The target is a NIPSNAP domain-containing protein from a Gemmatimonadota bacterium.

Target sequence: MMFRIRRYQVVPSKTEAFNDFFLTRLFPVQKRYGARLVGRFQTDDGLQIMAVWVYRSFDHYREVQSLVAEDADSIAAQEYRRQELDPLFTETDESFMTSTVPMALTELSHLEA

Starting antibody Fv, heavy (HC) and light (LC) chains each numbered sequentially: VH: DVQLQESGPSLVKPSQTLSLTCSVTGDSKTFDDLSWIRKFPGNRLEYMGYVDDDGAKNYNPSLKSRISITRDTSKNQYYLDLNSVTTEDTATYYCANDFGTYWGQGTLVTVSA VL: DIVLTQSPATLSVTPGNSVSLSCRASQSVEKSLHWYQQKSHESPRLLIKFSSKLASGIPSRFSGSGSGTDFTLSINSVETEDFGMYFCQQSNMRPFTFGGGTKLEIK

Computed backbone of the complex, before any changes:
Amino acid sequence: MMFRIRRYQVVPSKTEAFNDFFLTRLFPVQKRYGARLVGRFQTDDGLQIMAVWVYRSFDHYREVQSLVAEDADSIAAQEYRRQELDPLFTETDESFMTSTVPMALTELSHLEA
Amino acid sequence: DVQLQESGPSLVKPSQTLSLTCSVTGDSKTFDDLSWIRKFPGNRLEYMGYVDDDGAKNYNPSLKSRISITRDTSKNQYYLDLNSVTTEDTATYYCANDFGTYWGQGTLVTVSA
Amino acid sequence: DIVLTQSPATLSVTPGNSVSLSCRASQSVEKSLHWYQQKSHESPRLLIKFSSKLASGIPSRFSGSGSGTDFTLSINSVETEDFGMYFCQQSNMRPFTFGGGTKLEIK
């Protein structure tokens, strides 16, 4: 199991636009080809966003991205972003990680106030 | 279709910075990440690094202290800077998309006193 | 770094015959192994992605197989335009690496 971490420094006025773009245009295509979102988080001011994806392996990640790159909805989404939304980010970073703990220890389902 | 074209100097002196531009034209809607790859005399290929459409970067560790890959999305241009070159950096430099479906024609850069 | 060893270094073949080119990885790359062709004075051209998936526009006489550490590119009934260099590339572990190449030449 391999985790892909995306971190973004968001242009101050663009957080809502990025979150909407992600939810409506990026996430559905990624899910279609088997990427699984562990979570997507932001700071209180919305200026830093972190997304965590999980794949069976780095090979699985590469195969998913190959399919996404050719998907008509993904292509249209990237054109829309370039024409209507950019610049969205001042800085972007990516890391690939493995879990150091059993996944059963990471359950959030019992965390209620 | 997408077309990639490298441009820049063909001769660079040792200790200087090698700077190349990759220009992307045509139907860029199928474009994904932009990679730089070089081919040394003797047909050895080296993957140098990439920048993705969001600006996230990854570099070959052997070049990490010397390489910078950047982009200007308004011009559809990508840039390679390689600092402190030696004669061992003489190679044909290519830009390509991440999955290698589009390549530039390559540009020979000679590092010589 | 994952080392990719291609063999043979040179392969001479008469057009019409079939050939197989080998790529061996120093550790498992699963199926993240891709094949490129490069003819003289041309850029590399993607032939096979993910071990066995034929790239768009590539003739069906090309095929690939293998997983883990041992991979094969096969060319059924070699044509004169197939002569040139063939490289394997892995994308399972950074840095991505290429094999040293196999030269396919006319016998």

All structures and binding effects described here are computed predictions, not measurements.

## Candidate 1

Introduced together into the starting sequence, HC F31I, D53L and D54N and LC S32K produce a large loss in predicted binding. No reliable pose emerges. The substitutions remove the CDR-H2 aspartates that pair with target R6, R81 and R82, a plausible cause, though none is tested alone.

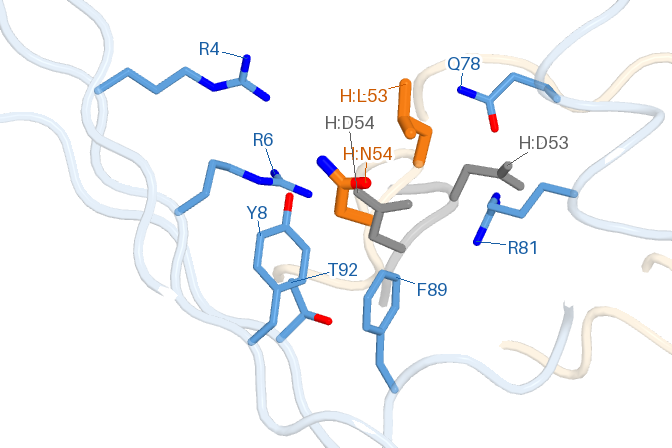
HC D54N and D53L, overlaid on the parent's pose near target R6, Y8 and R81, with old side chains gray, new ones orange and target residues blue. The close-ups each come from a single predicted structure, whose polar contacts are dashed; the description keeps to bonds found in a majority of the models.

## Candidate 2

The variant with HC S28Y, F31E and A56S and LC S91D shows poorer predicted binding. HC E31 forms a salt bridge with target R82, LC D91 forms one with target R62, and HC S56 hydrogen-bonds to target T92. These favorable-looking additions leave the decline unexplained.

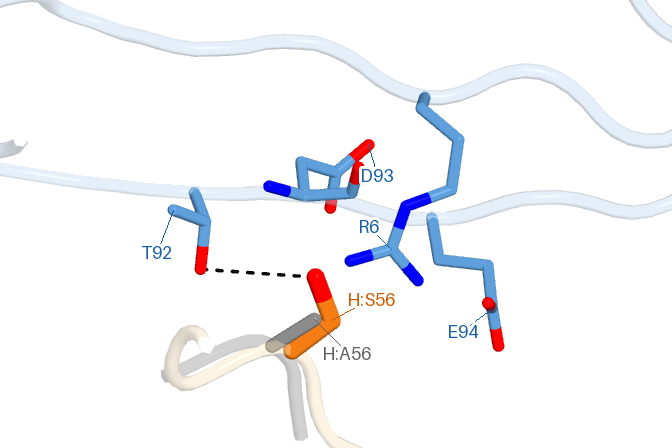
HC A56S beside target T92 and D93.

## Candidate 3

By the model's reckoning, the LC K31H variant is a stronger binder than the parent sequence. Lysine and histidine at this CDR-L1 position both only graze target D59, so the contacts do not explain the gain. The substitution is carried forward.

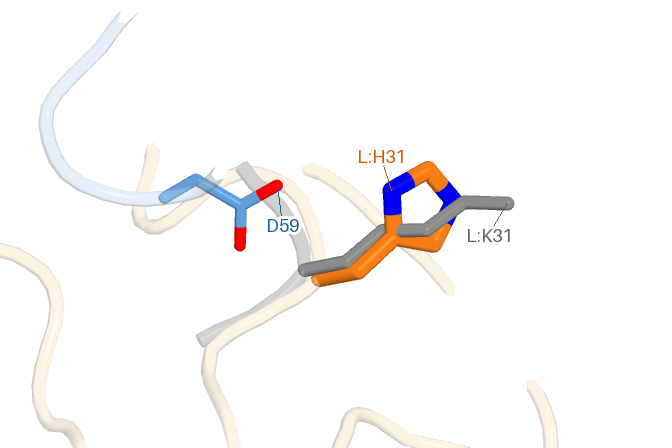
LC K31H near target D59.

## Candidate 4

Note on HC D52Y: predicted binding stays put. The CDR-H2 aspartate pairs with target R6 but sits near the like-charged target E94. Tyrosine rests against both and hydrogen-bonds to target Y61 and E94, while HC D54 loses its salt bridge to target R81. Gains and losses may cancel, and the parent sequence stays.

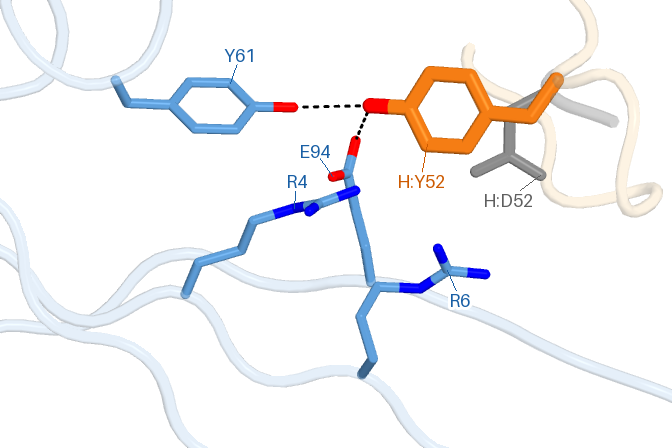
HC D52Y among target R6, Y61 and E94.

## Candidate 5

In the HC F99L variant, modelled recognition of the target is far poorer. The CDR-H3 phenylalanine lies along a target helix, against R62, Q65, S66 and A69. Leucine only brushes target R62 and S66, suggesting that this surface needs the ring's reach and breadth.

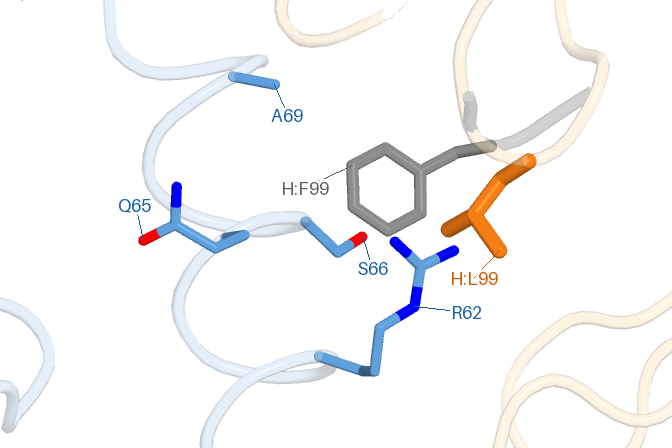
HC F99L beside target R62, Q65, S66 and A69.

## Candidate 6

Introduced into the parent sequence, LC F96L produces a large loss in predicted binding. The CDR-L3 phenylalanine contacts target F58 and R62, whereas leucine keeps only F58. The pose shifts, and HC D98 loses its salt bridge to target R62. The ring probably helps seat both chains around that arginine.

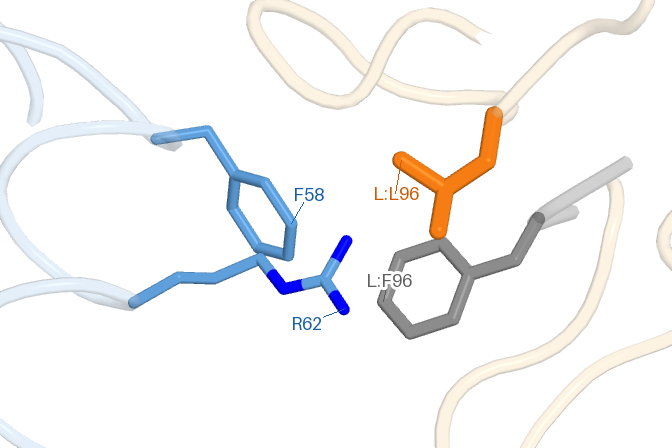
LC F96L beside target F58 and R62.

## Candidate 7

The LC N92E variant shows much poorer predicted binding. The CDR-L3 asparagine lightly touches target F58 and D59. Glutamate hydrogen-bonds to the backbone of target D59 but brings a like charge close to it, and LC R94 loses its salt bridge to target E94. Repulsion likely outweighs the new bond.

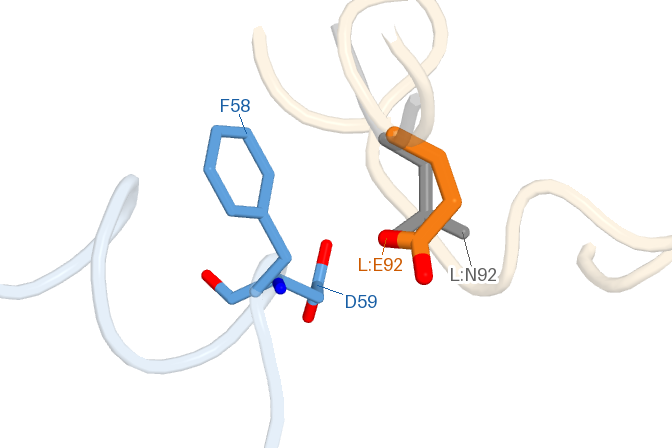
LC N92E near target F58 and D59.

## Candidate 8

By the model's reckoning, the variant with HC T30R and F99L and LC E30Q and S91A is a far weaker binder than the parent sequence. It cannot be placed confidently on the target. HC F99L is costly alone and could account for this, leaving the other effects unknown.

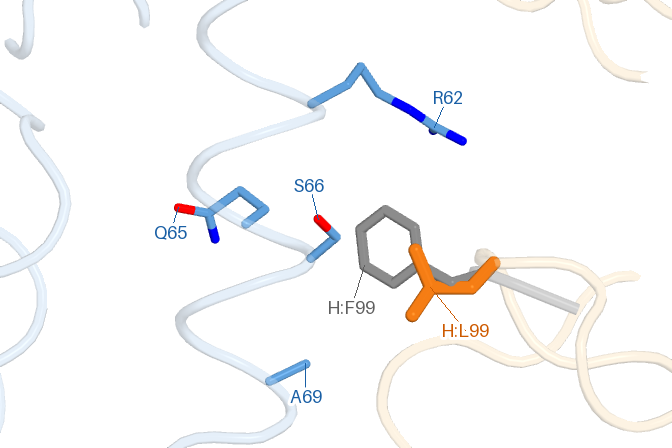
HC F99L with target R62, Q65, S66 and A69.

## Candidate 9

Note on HC K29V, D33E, A56V and G100R together: predicted binding goes up. In CDR-H1, the longer HC E33 reaches target R62 for a new salt bridge, and HC V29 grazes target R82. In CDR-H2, HC V56 extends alanine's contact with target T92 and D93 to R6 and E94, and hydrogen-bonds to T92 through its backbone.

Against that, HC R100 puts a like charge near target R62, and HC Y50 and LC R94 lose their bonds to target E94. No substitution can be credited individually, and all four are carried forward.

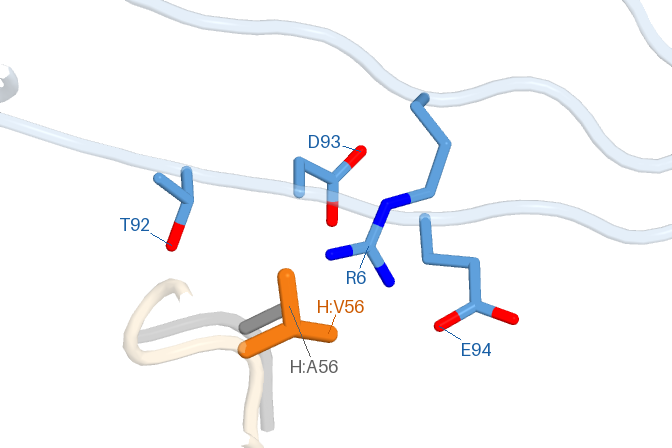
HC A56V against target R6, T92, D93 and E94.

## Candidate 10

In the variant with HC V29M, E33L and D54Y and LC F96W, modelled recognition is far poorer. The pose is unresolved. Leucine and tyrosine cannot supply the salt bridges of HC E33 to target R62 or HC D54 to target R6 and R81, and tryptophan may fit poorly. Any of these could contribute.

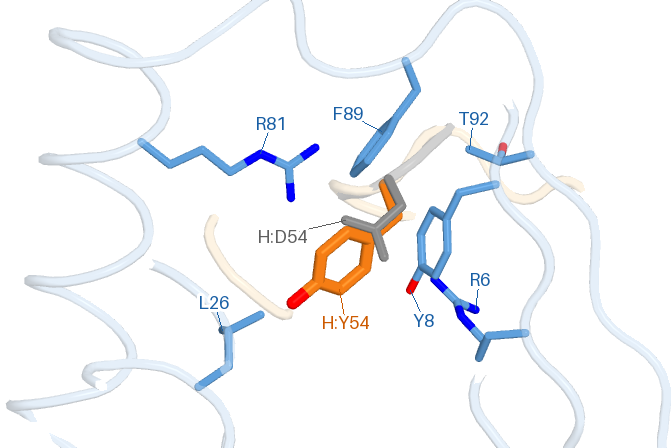
HC D54Y overlaid on the parent's pose, near target R6, Y8, R81 and F89.

## Candidate 11

Introduced into the parent sequence, HC V56K produces a loss in predicted binding. Lysine touches the acidic target D93 and E94 without forming a salt bridge, and gives up valine's contacts with target R6 and T92. HC D53 also loses its salt bridge to target R81. Compact nonpolar bulk seems to suit this strand surface better.

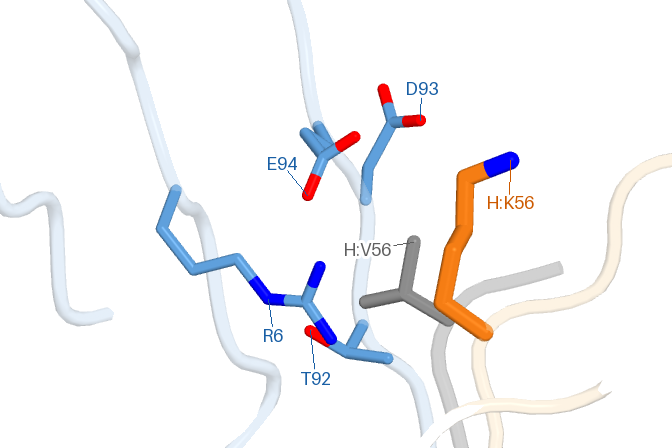
HC V56K beside target R6, T92, D93 and E94.

## Candidate 12

The HC D98W variant shows essentially unchanged predicted binding. In the current parent sequence, this CDR-H3 aspartate touches target A69 and no longer pairs with target R62. Tryptophan leans on R62 instead, apparently an even trade, and is not kept.

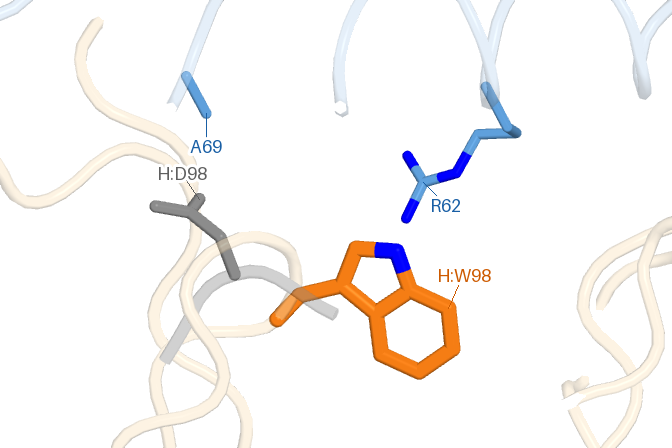
HC D98W with target R62 and A69.

## Candidate 13

By the model's reckoning, the variant with HC D32Y and D53I and LC E30Q and F50I is a far weaker binder than the parent sequence. HC Y32 gains contacts with target V68, A69 and S74. However, HC I53 forfeits the salt bridges to target R81 and R82, and LC I50 in CDR-L2 retains target E63 but loses R62 and S66. These losses plausibly dominate.

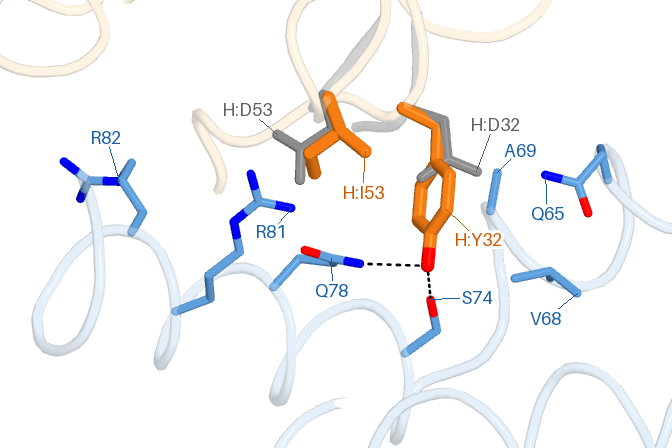
HC D32Y and D53I near target V68, A69, Q78, R81 and R82.

## Candidate 14

Note on HC D98S with LC E30G, F50M and F96W: predicted binding goes down sharply. HC S98 makes no lasting contact, and LC G30 loses the hydrogen bond to target S57. LC M50 reaches only target E63, while LC W96 leaves target F58 and just skims R62. Losing both phenylalanines' packing is a likely, though unisolated, cause.

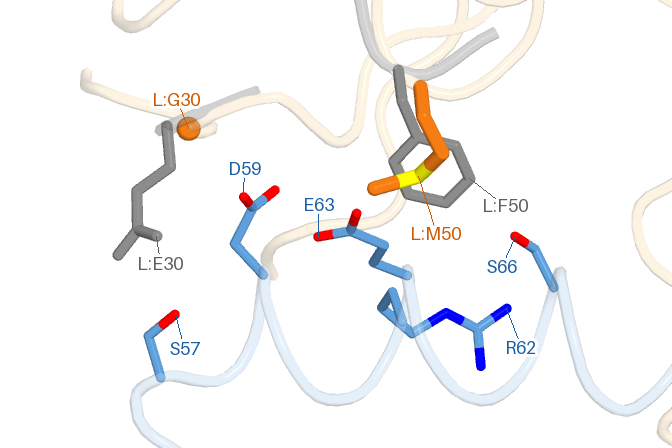
LC F50M and E30G near target S57, D59, R62, E63 and S66.

## Candidate 15

In the LC E30R variant, modelled recognition is intact, with no clear gain. The CDR-L1 glutamate hydrogen-bonds to target S57 but lies near the like-charged target D59. Arginine touches both without a hydrogen bond or salt bridge, so relief from repulsion may merely offset lost contacts. The parent sequence stays.

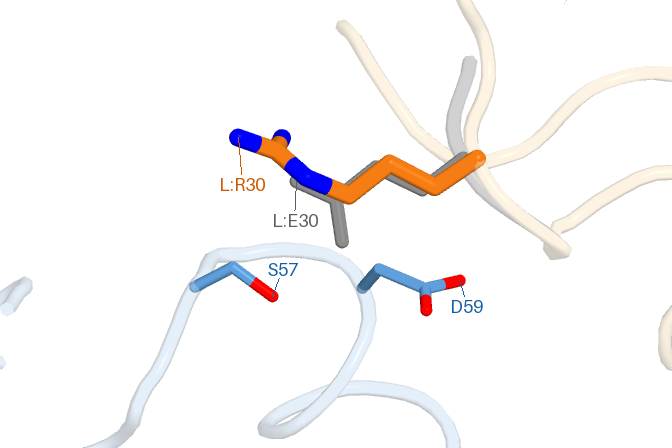
LC E30R beside target S57 and D59.

## Candidate 16

Introduced into the parent sequence, HC T30Y with LC S32T, F50L and N92I produces a large loss in predicted binding. HC Y30 trades target E79 and R82 for A69 and I75. LC T32 keeps serine's hydrogen bonds to target D59, and LC I92 rests against target F58. LC L50 loses target S66, and LC F96 loses target R62. Disturbed aromatic packing may again contribute.

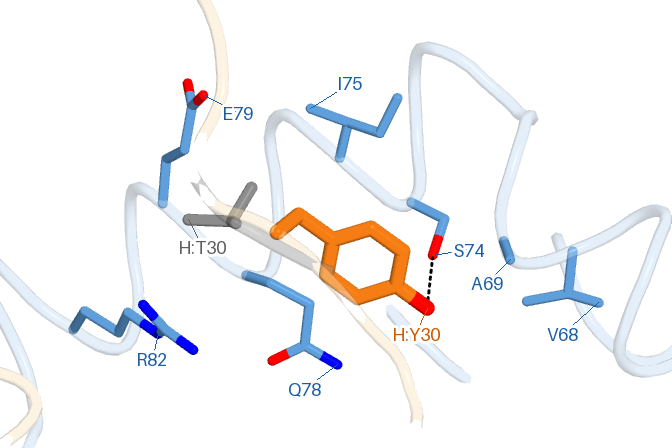
HC T30Y near target A69, I75, Q78, E79 and R82.

## Resulting design

The best design is candidate 9, which carries HC K29V, D33E, A56V and G100R plus LC K31H. It is predicted to bind far better than the starting sequence, with a confidently modelled interface.

Final sequence: VH: DVQLQESGPSLVKPSQTLSLTCSVTGDSVTFDELSWIRKFPGNRLEYMGYVDDDGVKNYNPSLKSRISITRDTSKNQYYLDLNSVTTEDTATYYCANDFRTYWGQGTLVTVSA VL: DIVLTQSPATLSVTPGNSVSLSCRASQSVEHSLHWYQQKSHESPRLLIKFSSKLASGIPSRFSGSGSGTDFTLSINSVETEDFGMYFCQQSNMRPFTFGGGTKLEIK

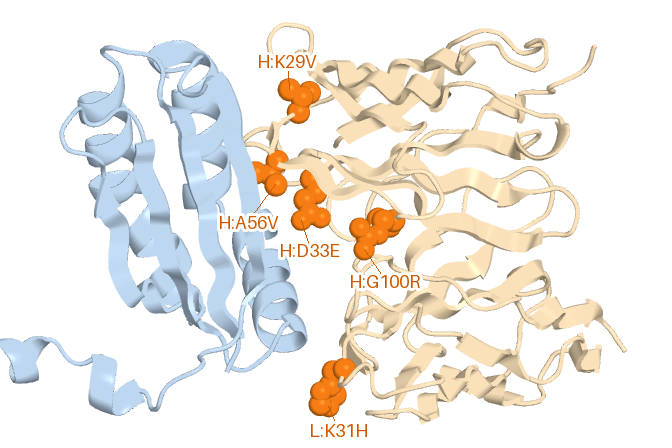
The final complex, target pale blue and binder pale orange, with side chains that differ from the start as orange spheres.

## What the predictions favor

The predictions favor phenylalanines against the target surface from F58 to S66. The clearest cases are HC F99 and LC F96, where leucine alone is very costly. LC F50 looks similar, though it is only changed in combination, and tryptophan at LC 96 appears only in much weaker candidates.

The target's arginines are best met by acids: HC D53 and D54 for R6, R81 and R82, and HC E33 for R62, although none is tested alone. The model also prefers valine to lysine at HC 56 and histidine to lysine at LC 31, while LC S32 supplies hydrogen bonds to target D59. HC D52Y, HC D98W and LC E30R are tolerated without benefit.

The predictions argue against shrinking the aromatic anchors, neutralizing HC D53 and D54, or placing glutamate at LC 92 beside target D59. An added salt bridge or hydrogen bond does not by itself assure better predicted binding.